Q: The target is a ParB-like nuclease, with this sequence: MAVKWLDEPETHDYDAAAAYLSMLAENDSVDGTVASLKAAKPVFRKAKDILRAADLKLLPETNAHVRSDLAKISDGKKLSPILLVRGSAVGGFPLQIADGYHRVCASYLTDENTDIPCHLVSWQ

The starting minibinder is: QSPTELAAEERARISPRLVRELREARQAVKETGTPEARRYYFQLLQEVKASYPEAFEALYKEVHQ

The two are predicted to dock like this:
């Protein structure tokens, strides 16, 4: 079974990313970073690389939101691309999954080798 | 069920202790800037977002008041 992806994130995905990033940075940086995410071309990454770079565990299918995304995949529905912001080894902070953590986990549980479309940018 | 109603229901389930811990962790990052403080804050933020994704925007507004 192959995971299907939208060509572009939806407006609410960017809103969710902004809300998350606002916990980490000031408004001007968040606004610039979200604008960069909107302008980015997709790149493709494996779920295991995303999770390792983000220092995040694989959430199990018993997680309600992962289960919801698994149901979407099973129904042949498309998932939004993942919104990523680079971390800094020197700064001591990992890759940020600004939106789509449960979608990454669901994609992994479906096929660990899926090439996941991502918008990956640096902090602005 | 509207997104606003879902967010309010989910927000009500977040314990005051978790909100205080989030505020304290954020403050520790601001005061010290250490990699250890940042890692703890990012791990806590991950837990809150993963558990309460619908309430996250409301929680942001509270933490920043």
């Amino acid at each position: 079974m192959a995971v299907k992806w939208l060509d572009e994130p939806e407006t609410h995905d960017y809103d969710a990313a902004a809300a998350y990033l606002s916990m980490l940075a000031e408004n001007d940086s968040v606004d610039g970073t979200v604008a960069s995410l909107k302008a980015a071309k997709p790149v493709f990454r494996k779920a295991k690389d995303i999770l390792r770079a983000a220092d995040l565990k694989l959430l199990p299918e018993t997680n309600a939101h992962v289960r919801s995304d698994l149901a979407k995949i099973s129904d042949g529905k498309k998932l939004s691309p993942i919104l990523l912001v680079r971390g800094s080894a020197v700064g001591g902070f990992p890759l940020q999954i600004a939106d789509g953590y449960h979608r990454v986990c669901a994609s992994y549980l479906t096929d660990e080798n899926t090439d996941i479309p991502c918008h990956l940018v640096s902090w602005q | 069920q509207s997104p606003t109603e879902l967010a309010a229901e989910e927000r009500a389930r977040i314990s005051p202790r978790l909100v205080r811990e989030l505020r304290e962790a954020r403050q520790a990052v601001k005061e010290t800037g250490t990699p250890e403080a940042r890692r703890y804050y990012f791990q806590l933020l991950q837990e809150v977002k993963a558990s309460y994704p619908e309430a996250f925007e409301a929680l942001y507004k509270e933490v920043h008041q």

All structures and binding outcomes here come from computational prediction, with nothing measured in an experiment.

Which better describes the binder with P53N: stronger than its parent, the starting design, or weaker?

A: Neither; it is predicted to bind about equally, so the parent stays. P53 sits in a binder loop against target H65. Asparagine keeps that contact and reaches target H102, while binder E10 gains a hydrogen bond to target H65 and binder A50 meets target L59. These extra contacts bring no clear advantage.

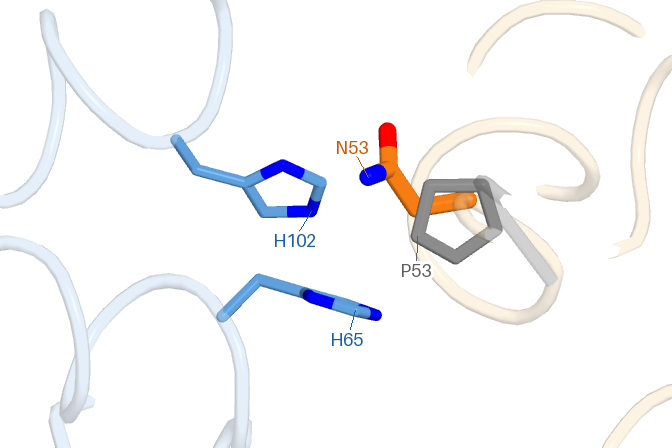
P53N is shown with the old side chain in gray, the new one in orange, and target H65 and H102 in blue. Only one of the repeated predictions is pictured each time, with dashes for its possible hydrogen bonds; only those that persist from model to model count as bonds in the text.

Q: Is E57L beneficial, detrimental or neutral?

A: Detrimental, by prediction. E57, in binder helix 4, has no stable contact with the target, yet with leucine the binder cannot be placed reliably. The contacts do not explain this loss.

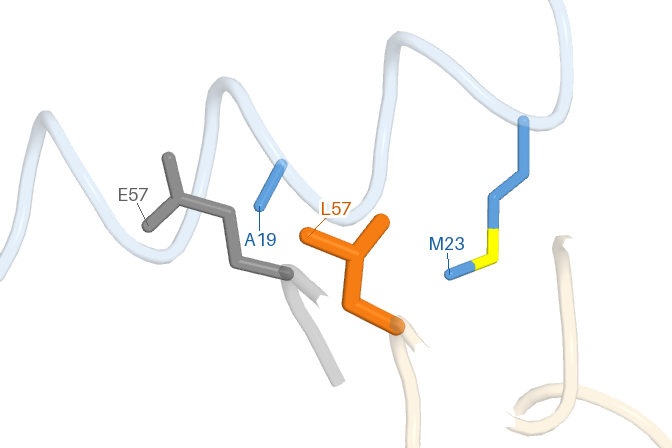
E57L is shown with target A19 and M23.

Q: Suppose I claim that L22F binds better than the parent. Do you agree?

A: No; it is predicted to bind worse. L22, in binder helix 2, rests against target M23, and phenylalanine leaves the binding arrangement uncertain. Both side chains are hydrophobic, so the larger, rigid ring may simply fit less well.

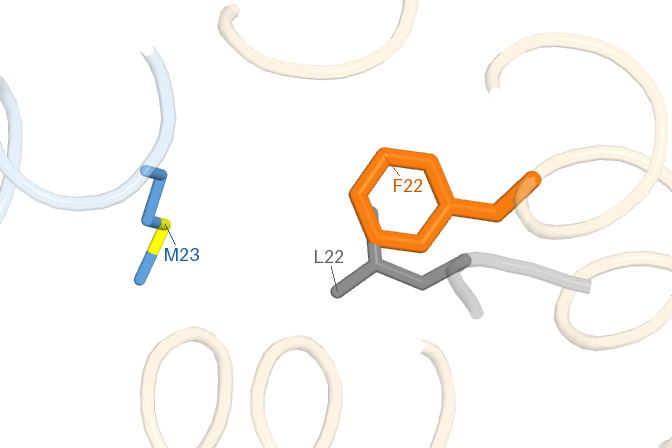
L22F is shown with target M23.

Q: Do R39K, Q43H and L45F together make a stronger binder or a weaker one?

A: A weaker one, as modelled. In the parent's helix 3, R39 forms a salt bridge with target D55, Q43 grazes that aspartate, and L45 nestles against target Y20, M23 and L24. No dependable complex emerges. An altered salt bridge or a crowded hydrophobic patch could be responsible, but the effects cannot be separated.

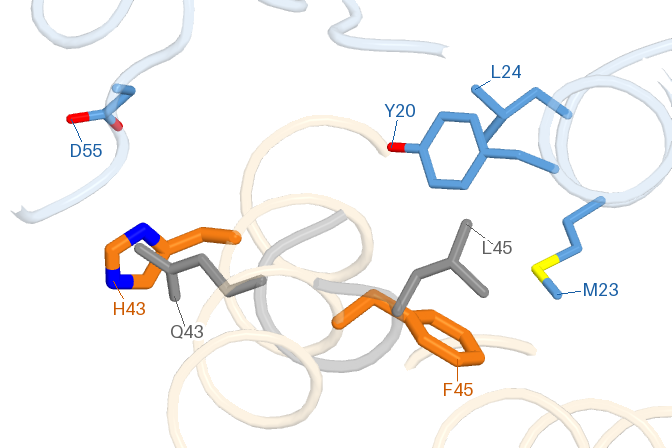
L45F and Q43H are shown with target Y20, M23, L24 and D55.

Q: Which label fits Q43N: beneficial, detrimental or neutral?

A: Beneficial in the prediction, and this design becomes the parent. The glutamine in helix 3 only brushes target D55, whereas asparagine hydrogen-bonds to it. Being one carbon shorter, it may hold its amide at a better distance from the carboxylate.

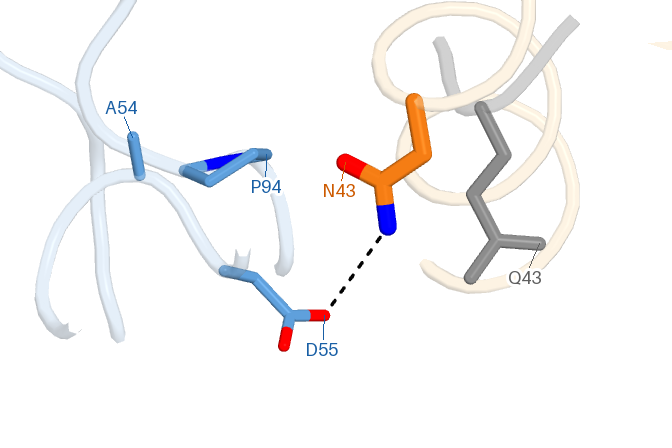
Q43N is shown with target A54, D55 and P94.

Q: Claim: adding L6R, V29A and S51N improves on the parent. Agree or disagree?

A: Agree; predicted binding is far better, and all three join Q43N in the new parent. Binder positions 6 and 29, in helices 1 and 2, make no lasting target contact before or after. In helix 3, S51 skims target H65, and N51 skims both target N63 and H65.

Elsewhere, binder E10 gains a hydrogen bond to target H65, while binder K49 bonds to the backbone of target I97 and lies against target Y101. Binder N43 loses its bond to target D55, and binder Y41 and L45 lose contact with target L24 and Y20, respectively. The binder may settle differently, but no single substitution can take the credit.

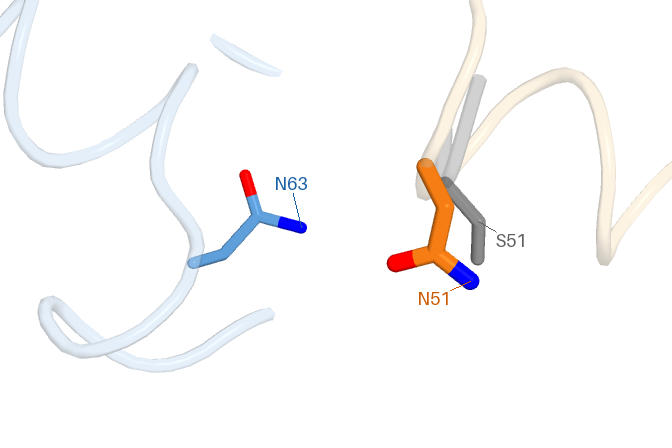
S51N is shown with target N63.

Q: With R38K, N51D and Y60K, is the binder stronger or weaker than this parent?

A: Much weaker, by prediction. In helix 3, K38 loses the hydrogen bond that R38 makes to the backbone of target G91, although D51 gains one to target N63. In helix 4, Y60 covers target S22 and M23, while K60 keeps only M23. Binder E10 and K49 also lose their hydrogen bonds, despite some new packing elsewhere. Lysine may replace arginine's reach or tyrosine's broad face poorly, but neither effect is isolated.

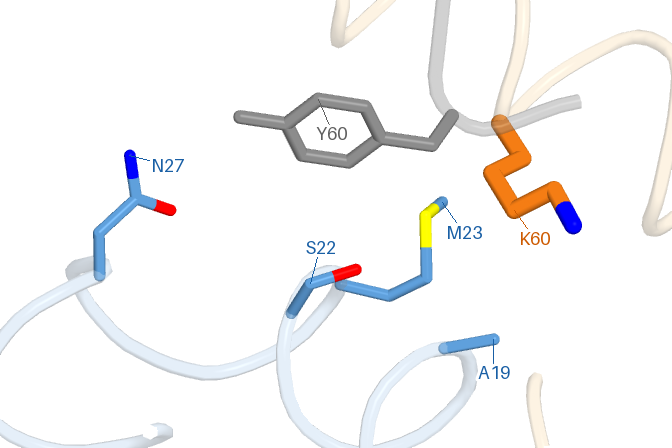
Y60K is shown with target A19, S22, M23 and N27.

Q: Would you call E10H beneficial, detrimental or neutral?

A: Neutral, as computed, so the parent keeps E10. Histidine gives up the hydrogen bond from helix 1 to target H65. Among other shifts, binder K49 loses target I97 and Y101, while binder N43 bonds to the backbone of target D55 and binder Y41 and L45 regain packing. The lost contacts therefore look replaceable.

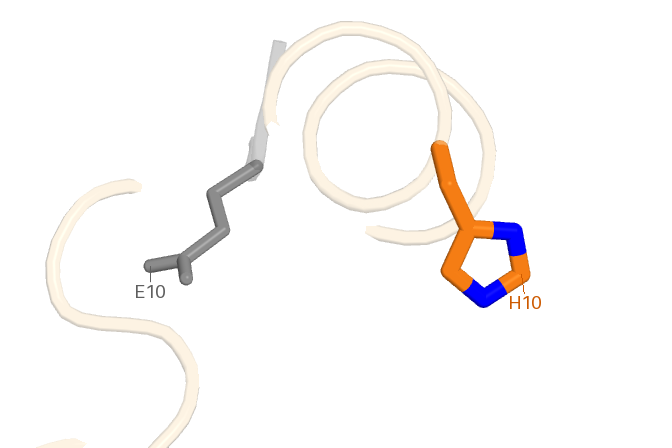
E10H is shown with the old binder laid onto the new pose and no target residue close enough to draw.

Q: Say I claim that F56P makes a better binder. Do you agree?

A: No; it is expected to bind far worse. F56, in binder helix 4, lies against target A19, Y20 and M23, and the proline design has no trustworthy placement. Proline removes the aromatic ring and lacks the backbone hydrogen used in helical bonding, so both packing and helix may suffer.

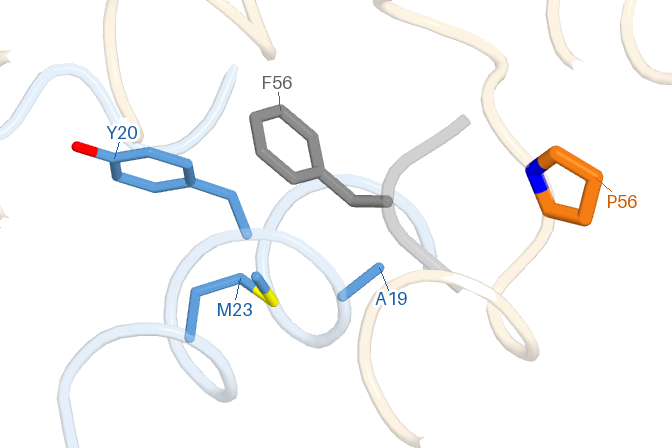
F56P is shown laid onto the parent's pose, with target A19, Y20 and M23.

Q: Does K49W give a stronger binder or a weaker one?

A: A far weaker one, in the prediction. Tryptophan in helix 3 still touches target Y20 and Y101 but loses lysine's hydrogen bond to the backbone of target I97. Binder L45 gains target Y20, and binder L59 leaves target M23. Since E10H loses the same bond without a clear cost, tryptophan's bulk or lack of charge may matter more.

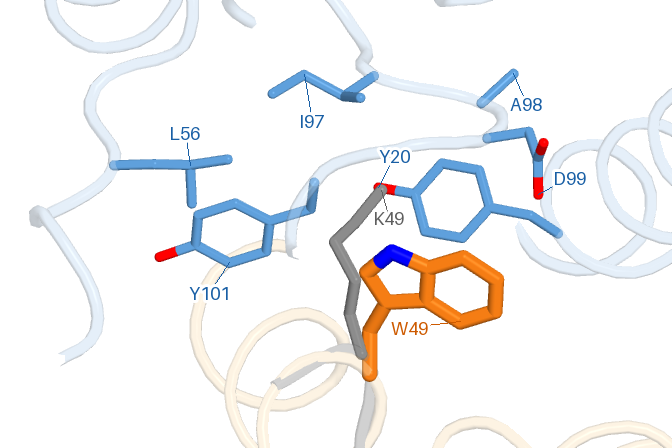
K49W is shown with target Y20, L56, I97 and Y101.

Q: Choose a label for F56V: beneficial, detrimental or neutral.

A: Strongly detrimental, as modelled. Valine retains target A19 and Y20 but no longer reaches M23. Binder L59 and V63 also lose that methionine, and binder K49 loses target Y101. New contacts from binder L45 and E57 do not compensate. The large ring probably helps seat helix 4 on this hydrophobic patch.

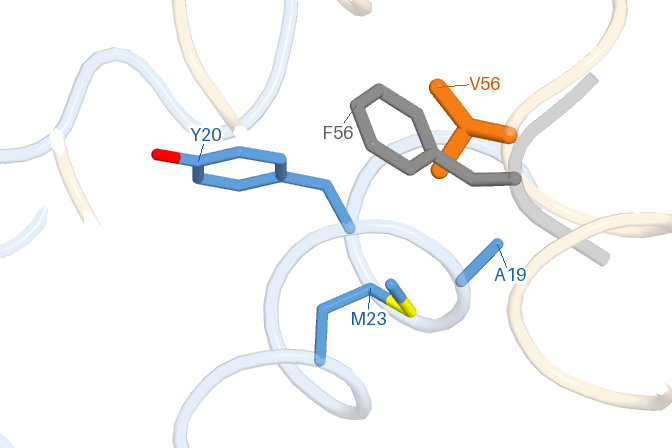
F56V is shown with target A19, Y20 and M23.

Q: Claim: R38M, K49F and N51I together beat the parent. Agree or disagree?

A: Disagree; predicted binding is far worse. In the parent's helix 3, R38 and K49 bond to the backbone of target G91 and I97, and N51 lightly touches target N63 and H65. None of the new side chains can donate a hydrogen bond, which may be why no convincing complex forms, though their individual effects are unknown.

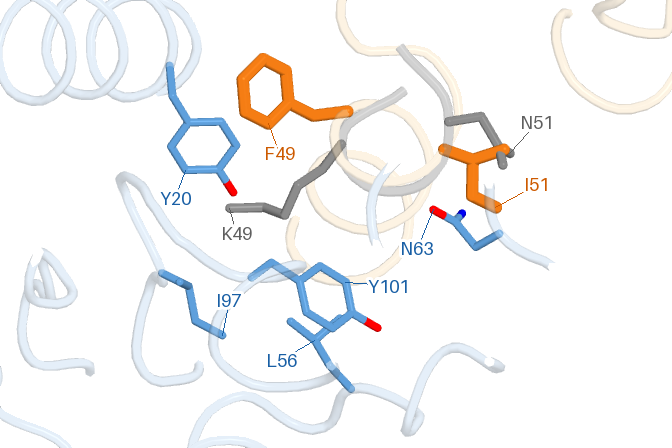
K49F and N51I are shown with target Y20, N63, I97 and Y101.

Q: Is the E57Q design stronger or weaker than the parent?

A: Weaker, by prediction. Either side chain only grazes target A19, and binder L59 loses its contact with target M23. Both leucine and glutamine do worse here, so the negative charge may help, perhaps by stabilizing the binder itself. Direct contacts offer little explanation.

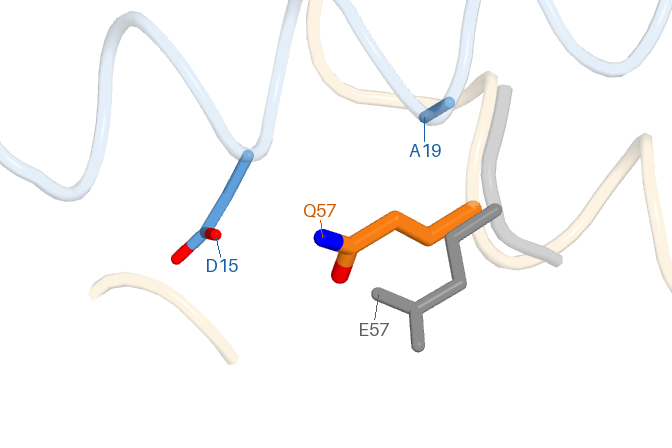
E57Q is shown with target D15 and A19.

Q: Does P53T count as beneficial, detrimental or neutral?

A: Highly detrimental, as computed. The loop proline rests on target H65 and H102 in this parent, and threonine leaves the binder's position unresolved. Asparagine is tolerated in the starting design, so proline is not always required. Threonine's branching near the backbone may suit the loop poorly, or this parent may be less forgiving.

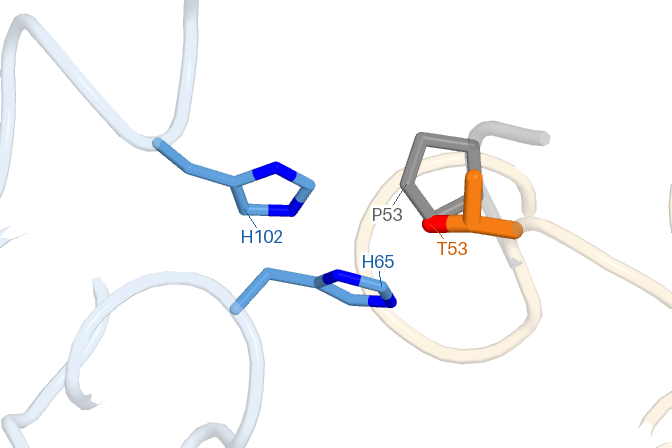
P53T is shown with target H65 and H102.

Q: Would you agree or disagree that Y41F, L45R and A50L make a better binder?

A: Disagree; the design is predicted to bind far worse, with no reliable docking. In the parent's helix 3, Y41 hydrogen-bonds to the backbone of target M23, and L45 touches target M23 and L24. Binder A50 fits against target L59, its backbone bonding to target N63 and H102. The substitutions remove a hydroxyl, put charge on a hydrophobic patch and add bulk at a close approach; any of these could hurt.

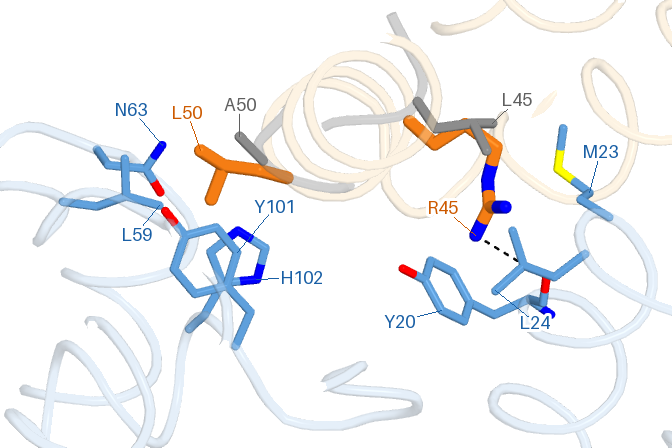
A50L and L45R are shown with target M23, L24, L59, N63 and H102.

Q: Which describes Q46Y better: stronger or weaker?

A: Much weaker, in the prediction. Q46, in helix 3, leans on target L56. Tyrosine keeps that contact, adds packing against target Y20 and hydrogen-bonds to target Y20 and Q96. However, binder K49 loses target Y101 and binder L59 loses target M23. The ring may gain its local contacts at the expense of the wider fit.

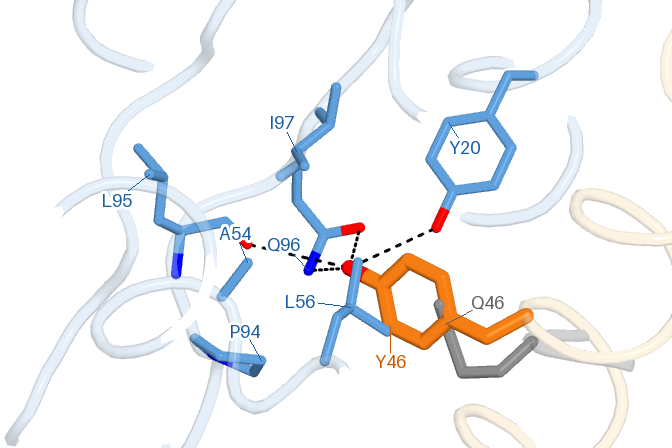
Q46Y is shown with target Y20, L56 and Q96.

Q: Are R38I, R39Y and F42W together beneficial, detrimental or neutral?

A: Very detrimental, as modelled. In the parent's helix 3, R38 bonds to the backbone of target G91, R39 pairs with target D55, and F42 sits against target L24 and F93. The new design has no well-defined bound position. Losing the arginines' polar contacts and enlarging the ring are plausible causes that cannot be told apart.

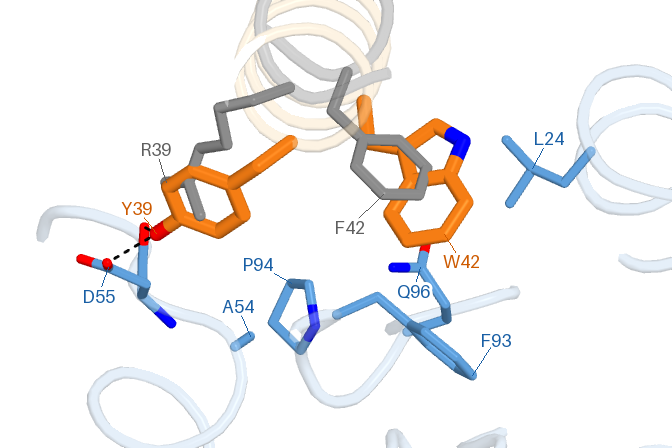
F42W and R39Y are shown with target L24, D55 and F93.

Q: Claim: R39K, K49W and A50F improve binding. Agree or disagree?

A: Disagree; expected binding is far worse, and the complex is uncertain. These helix 3 substitutions alter the salt bridge to target D55 and put large rings where the parent meets target Y20, Y101 and L59. K49W is very damaging alone, so this says little about the other two.

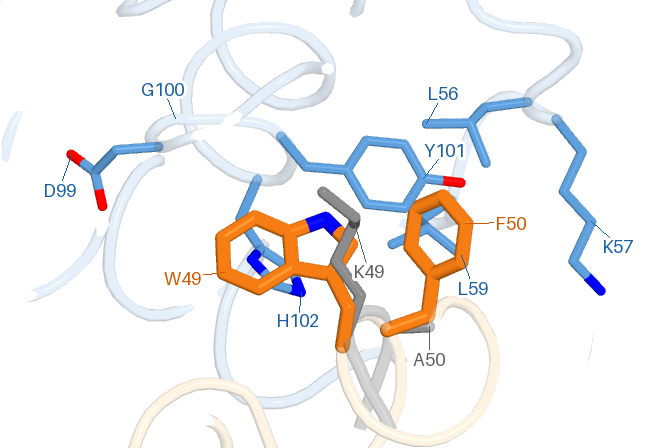
K49W and A50F are shown laid onto the parent's pose, with target L56, L59, Y101 and H102.

Q: Does F56L make the binder stronger or weaker?

A: Far weaker, by prediction. Where phenylalanine spans target A19, Y20 and M23, leucine merely brushes M23. Binder V63 loses target M23 and binder K49 loses target Y101, though binder L45 gains target Y20. Taken with valine and proline, this suggests that hydrophobicity is insufficient without the ring's size and flat shape.

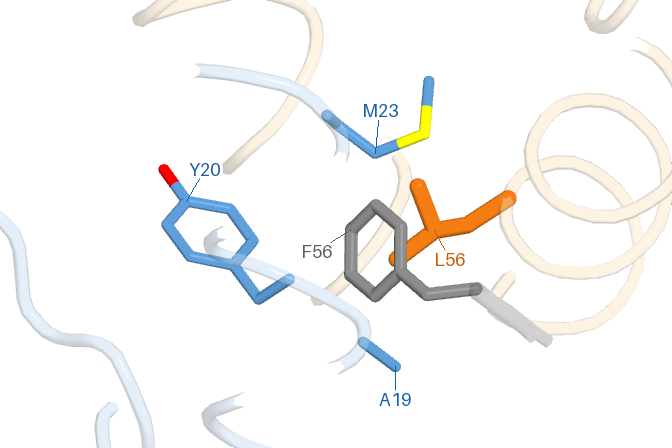
F56L is shown with target A19, Y20 and M23.

Q: Which design is best overall?

A: The one carrying L6R, V29A, Q43N and S51N. It is predicted to bind far better than the start, with a confidently modelled interface.

Its sequence is: QSPTERAAEERARISPRLVRELREARQAAKETGTPEARRYYFNLLQEVKANYPEAFEALYKEVHQ

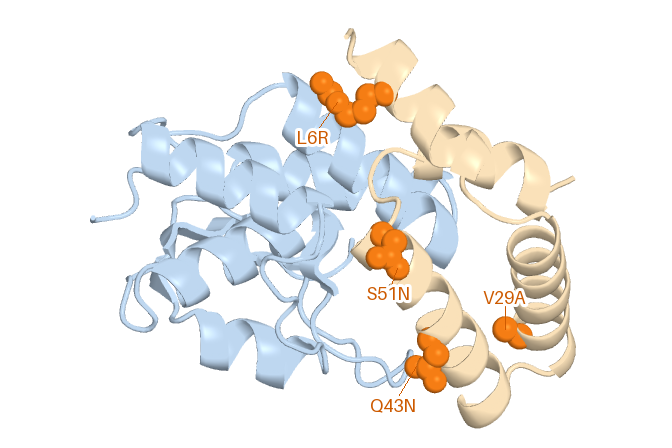
The whole final complex is shown with the target in pale blue, the binder in pale orange, and the side chains of L6R, V29A, Q43N and S51N as orange spheres.

Q: What does this target want from a binder?

A: The predictions favor close hydrophobic packing around target Y20, M23 and L24, supplied by binder helices 3 and 4. The clearest preference is for phenylalanine at binder position 56. Binder Y41, F42, L45, L59, Y60, V63 and H64 complete that surface, though none is changed alone.

Around this patch, the favored design has polar side chains: binder R38 and K49 for the target backbone at G91 and I97, and binder R39 for target D55. It keeps a small alanine at binder position 50, where the backbone approaches target N63 and H102. Support for binder R38, R39 and A50 comes only from contacts and combined substitutions. Single substitutions favor asparagine at binder position 43 and keeping Q46, K49 and E57, while L6R, V29A and S51N are supported as a group.

The predictions argue against large rings at binder positions 22, 46 and 49, smaller side chains at 56, threonine at 53 and removing the charge at 57. They favor preserving the fit of the whole interface over adding contacts at one site.